# Designing a nanobody against a helix-turn-helix protein

An aspartate sits on a helix in our target, a helix-turn-helix domain protein from Oscillospiraceae, just a turn away from a largely hydrophobic patch. Our binder is a nanobody (VHH) modelled against this surface. Structures and outcomes here are all computed: each mutation's effect is inferred from a predicted complex, never measured.

Target: MKEVKSNVITGKEFKEIREYKGLSLRDVAKFCDVSPQLIGQIEQGKKYFTENNYQQIIDAMNLATVAKASGELEKHKGIKLTTNK

Starting nanobody: QVQLQESGGGLVQAGGSLRLSCAVSGSGLIINVMGWYRQAPGKQREFVASIPSSGKTLYRDSVKGRFTISRDNAKNTVYLQMNSLKPEDTAVYYCNARASNPRRLLREYDYWGQGTQVTVSS

Numbering is sequential along each chain and follows no antibody scheme. The aspartate is target D59, which initially meets binder P52, S53 and S54 in CDR2. Binder V33, F47 and L58 cover the patch around target V66 and A67, while CDR3 reaches target I17, Y20 and K21. Each candidate is built from, and compared with, the best design so far, called the incumbent.

## L58V

Binder L58, in CDR2, rests against target A67 and I79. All told, the L58V variant is predicted to bind much more weakly. No reliable bound arrangement emerges. Valine is shorter and branches next to the backbone, so it may fit this hydrophobic spot poorly.

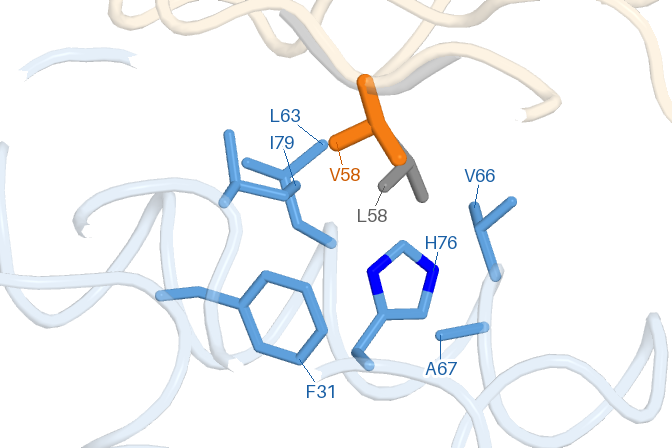
L58V laid onto the earlier pose near target A67 and I79, with the old side chain gray, the new one orange and target residues blue. In every panel, a dashed line is a polar contact in that particular model; the text follows the consensus of the predictions, so the two can differ.

## P102T

Binder P102, in CDR3, only grazes target S6. Given P102T, the candidate is expected to fall far short of the incumbent. Threonine finds no stable partner and the nanobody shifts. Despite new contacts with target F31 and N62, it loses binder N32's backbone hydrogen bond and some packing on target V66 and Y20. Proline's rigidity may have held the loop in shape.

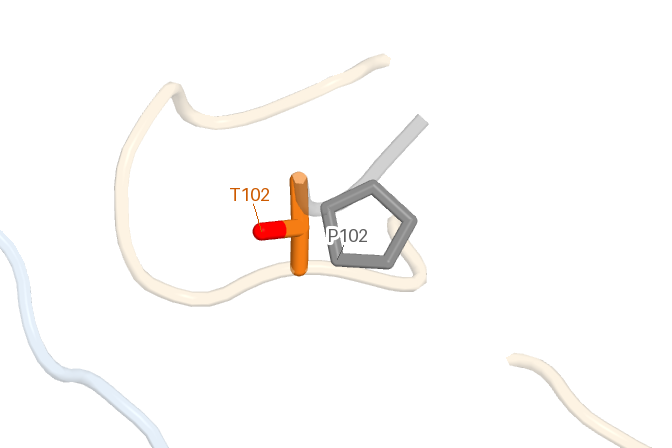
P102T, with no target residue near enough to draw.

## V33H

Binder V33, in CDR1, lies against target N62 and V66. With V33H, predicted binding is far looser. The complex has no dependable pose, perhaps because a bulky, polar ring cannot fit where valine sat.

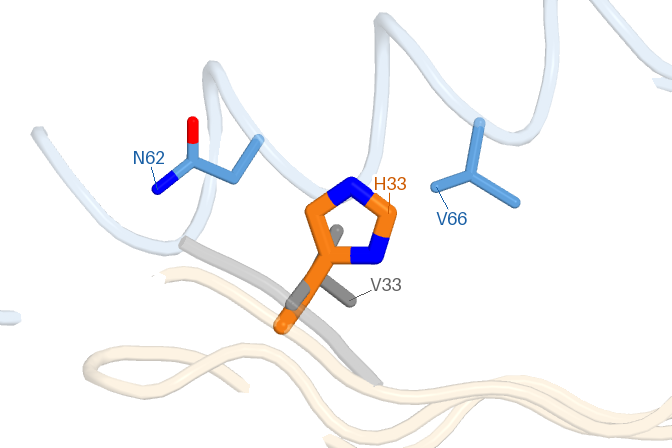
V33H laid onto the earlier pose beside target N62 and V66.

## N32K/L58N

Binder N32, in CDR1, touches target N62 and forms a backbone hydrogen bond with it, while binder L58 meets target A67 and I79. If you make N32K/L58N, predicted binding drops sharply. No credible docking remains. A polar amide likely suits the hydrophobic spot badly, although the lysine may share the blame.

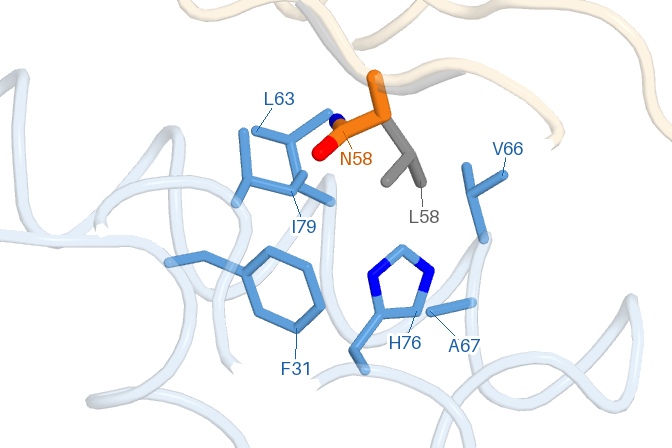
L58N laid onto the earlier pose among target F31, L63, A67 and I79.

## N32H/S53G

Binder N32 engages target N62, and binder S53 hydrogen-bonds to target Q55 and D59. My read on N32H/S53G is a probable loss in predicted affinity. Histidine still touches N62 but lacks the backbone bond, and glycine scarcely reaches D59. New bonds to target M1 and G78 apparently fail to compensate, and we cannot separate the two mutations' effects.

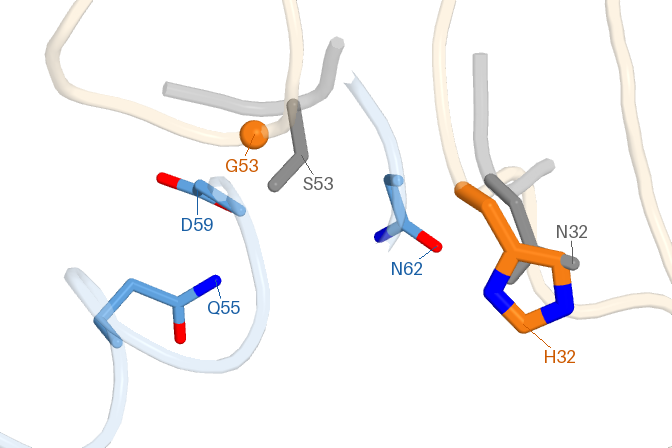
N32H/S53G with target Q55, D59 and N62.

## S50N/Y59D

In CDR2, binder S50 brushes target L63 and V66, and binder Y59 brushes target H76. All told, the S50N/Y59D variant binds far more weakly in the model. It has no convincing pose. Such light contacts explain little, though asparagine could crowd the hydrophobic patch, or losing tyrosine could unsettle the nanobody itself.

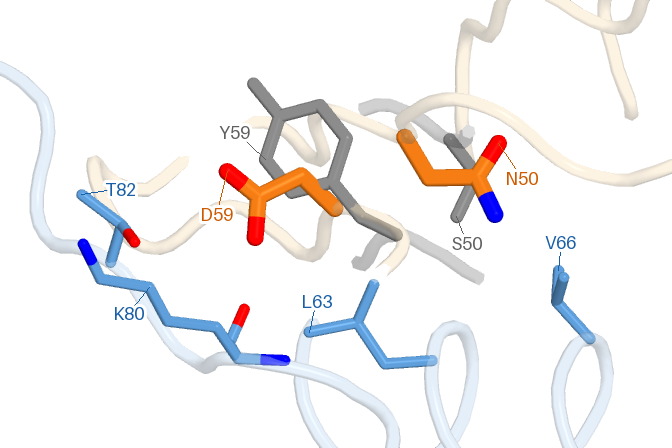
S50N/Y59D near target L63, V66, K80 and T82.

## S54T/L58I

Binder S54 hydrogen-bonds to target D59, and binder L58 sits against target A67 and I79. Given S54T/L58I, the candidate is expected to trail the incumbent badly. Its placement is uncertain. Both replacements branch beside the backbone, which may strain a close fit, but either could be responsible.

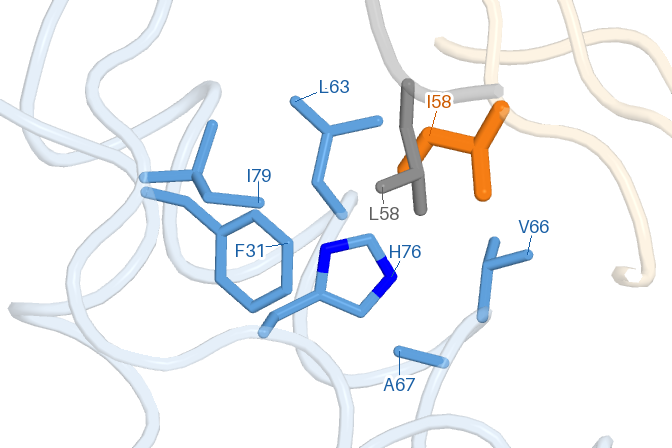
L58I among target F31, L63, A67 and I79.

## I30V

Binder I30, in CDR1, makes glancing contact with target N7. With I30V, the modelled binder holds about as tightly. Valine has no lasting contact, while binder D61 picks up target G78. This edge position seems to contribute little, and the incumbent stays.

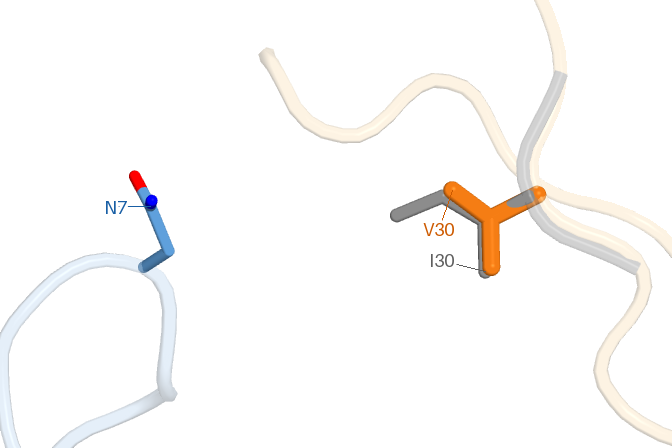
I30V beside target N7.

## R98G/P102R

In CDR3, binder R98 lies near the like-charged target K21, and binder P102 skims target S6. If you make R98G/P102R, computed binding falls steeply. No trustworthy pose is found. Removing a repulsion sounds helpful, but adding glycine while losing proline may leave the loop too floppy.

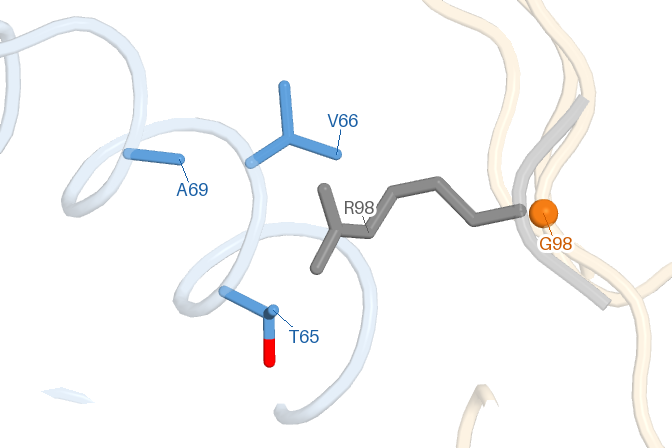
R98G laid onto the earlier pose near target T65, V66 and A69.

## S53H/L58W

Binder S53 bonds to target Q55 and D59, and binder L58 contacts target A67 and I79. My read on S53H/L58W is a large predicted loss in affinity. Histidine leans on Q55 without serine's hydrogen bonds, while tryptophan also reaches target F31, V66, E72 and H76. Wider contact need not mean better fit: the lost bonds, the ring's bulk, or both may outweigh it.

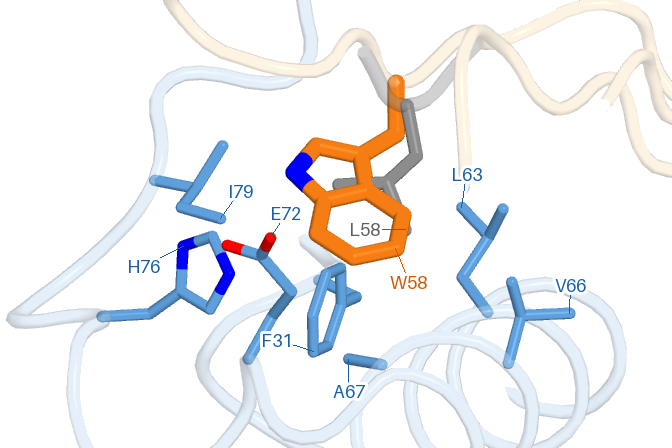
L58W among target F31, V66, A67, E72, H76 and I79.

## K56R

Binder K56, in CDR2, hardly touches target Q56. All told, the K56R variant is predicted to bind more strongly, and it becomes the incumbent. Arginine lies against target C32 and forms a salt bridge with target D33. Its long side chain and broad charged tip plausibly reach a loop that lysine missed.

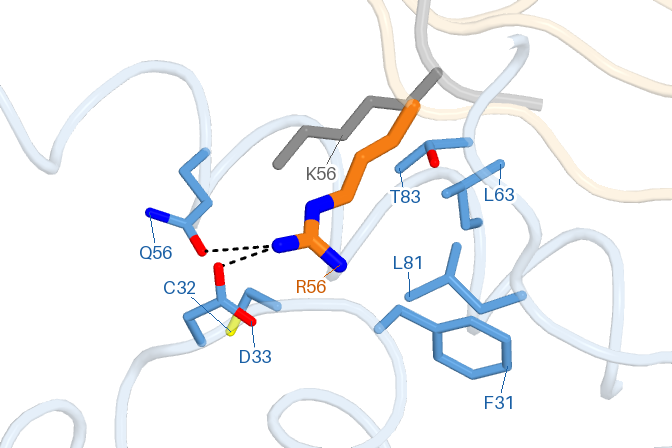
K56R with target C32, D33 and Q56.

## V33A

Binder V33 rests on target N62 and V66. Given V33A, the candidate is expected to roughly equal the incumbent, which stays. Alanine only just reaches V66, but the pose shifts and binder S50 settles against that residue. This may offset the loss, so the position seems to tolerate shrinking better than growing.

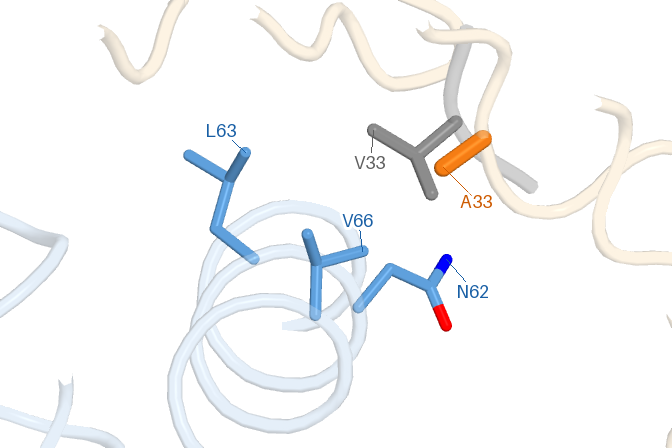
V33A near target N62, L63 and V66.

## S50Y

Binder S50 lightly touches target L63 and V66. With S50Y, predicted binding is much looser. Tyrosine presses on V66, the nanobody moves, and binder V33 loses its own contact there. As with the earlier asparagine, a larger side chain may simply lack room.

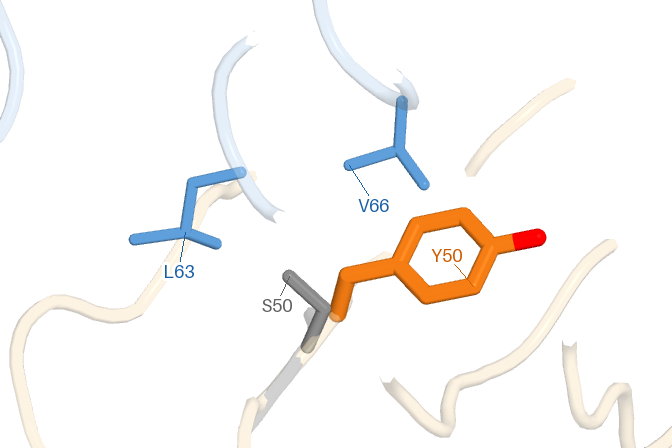
S50Y beside target L63 and V66.

## S53G/S54G

In the incumbent, binder S53 and S54 both make backbone hydrogen bonds to target D59, and S54 also bonds through its side chain. If you make S53G/S54G, predicted binding goes up, and both mutations carry forward. The backbone bonds survive without the hydroxyls. Flexible glycines may let the loop curl more comfortably around the carboxylate. S53G also appeared in a weaker candidate, alongside N32H, so context seems to matter.

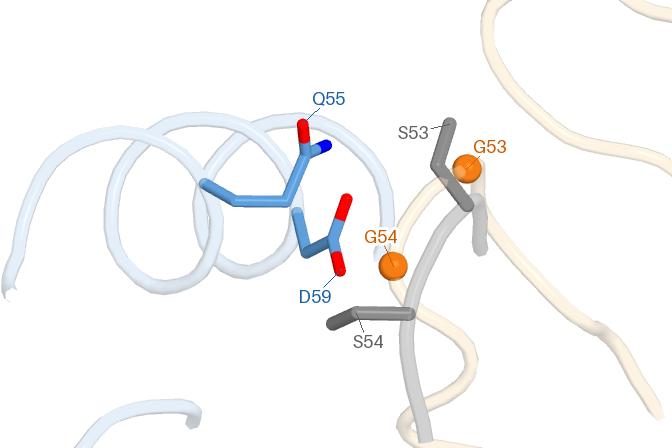
S53G/S54G with target Q55 and D59.

## L29F/R56G

Binder L29, in CDR1, has no consistent target contact, while binder R56 pairs with target D33. My read on L29F/R56G is probably no real difference in predicted affinity, so the incumbent stands. Phenylalanine finds no partner and glycine merely grazes target L81. The salt bridge is gone, but binder G55 gains a backbone hydrogen bond to target D59, which may compensate. The bridge therefore looks dispensable in this setting.

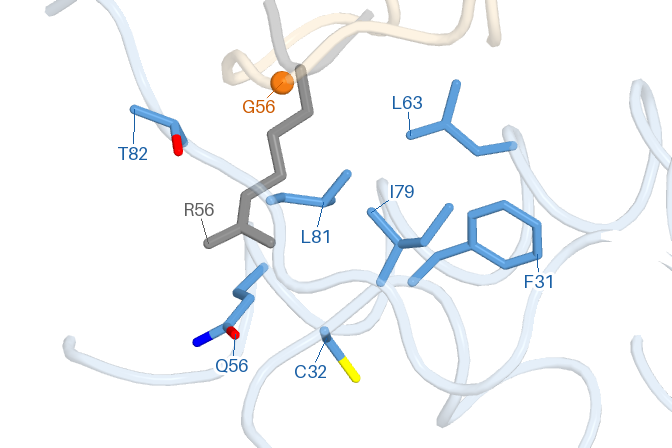
R56G near target C32, Q56 and L81.

## V33A/P52A

Binder V33 contacts target N62 and V66, and binder P52 lies on target D59 and L63. All told, the V33A/P52A variant is predicted to bind more strongly, making it the new incumbent. Binder A33 barely reaches V66, while A52 keeps proline's contacts. Binder G55 and R56 gain backbone bonds to D59, R56 meets target Q56, and binder R98 no longer sits close to target K21.

Removing proline's ring may free CDR2 to wrap the aspartate. V33A alone was neutral on an earlier incumbent, which points to P52A or the pairing, but P52A is never tested alone.

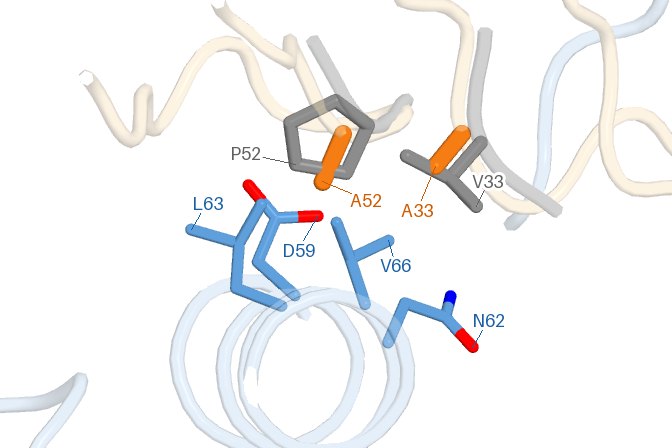
V33A/P52A with target D59, N62, L63 and V66.

## N101S

Binder N101, in CDR3, makes no persistent contact with the target. Given N101S, the candidate is expected to match the incumbent, and it is not adopted. Serine finds no partner either, as we might expect of a position outside the interface.

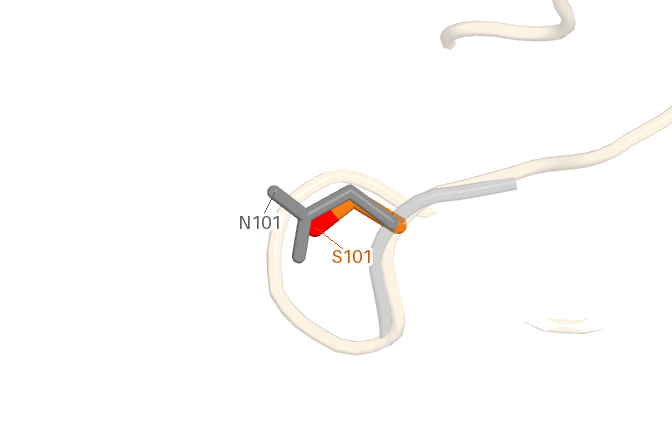
N101S, with no target residue within drawing range.

## N101S/R104D

Neither binder N101 nor its CDR3 neighbor R104 steadily touches the target. With N101S/R104D, the modelled binder holds about as tightly, and the incumbent remains. Both replacements stay unengaged, which probably explains why even a charge reversal matters little.

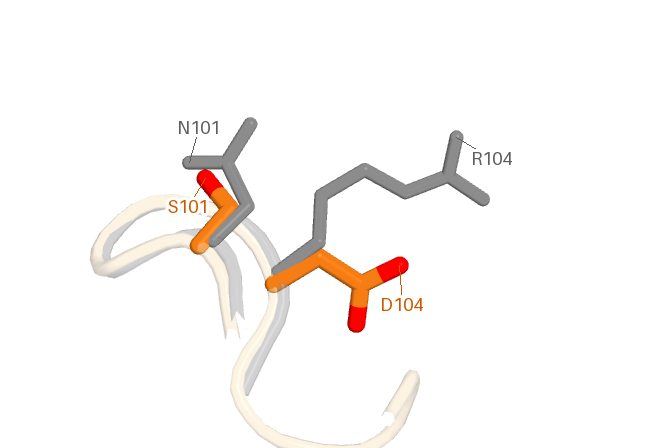
N101S/R104D, with no target residue close enough to show.

## The resulting design

The best design carries V33A/P52A/S53G/S54G/K56R. Its interface is modelled with confidence, and it is predicted to bind far better than the starting nanobody.

Final nanobody: QVQLQESGGGLVQAGGSLRLSCAVSGSGLIINAMGWYRQAPGKQREFVASIAGGGRTLYRDSVKGRFTISRDNAKNTVYLQMNSLKPEDTAVYYCNARASNPRRLLREYDYWGQGTQVTVSS

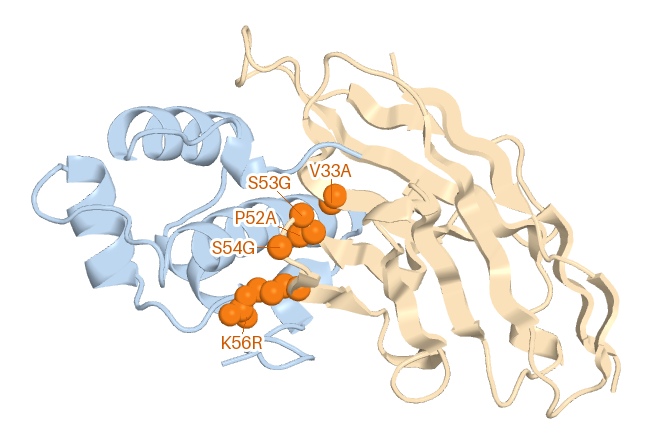
The whole final complex, with the target pale blue, the binder pale orange and the changed side chains as orange spheres.

## What this target wants

The predictions favor a small, flexible CDR2 turn that offers its backbone to target D59: alanine at binder 52 and glycines at 53 to 55. Arginine at binder 56 adds packing and a salt bridge to target D33, although a glycine there, tested with L29F, does about as well.

On the hydrophobic patch, they favor leucine at binder 58, against target F31, L63 and A67. Every candidate that replaces it fares far worse, though only valine is tested alone. Binder 33 and 50, beside target V66, appear to need small side chains, and N32 is worth keeping for its backbone bond to target N62.

Binder F47 on target V66 and S70, L105 and L106 around target I17, and E108 paired with target K21 complete the main interface, but none is varied. Binder 30, 101 and 104 tolerate the substitutions tried. The predictions argue against adding bulk near the patch and against replacing binder P102, which may shape CDR3 while hardly touching the target.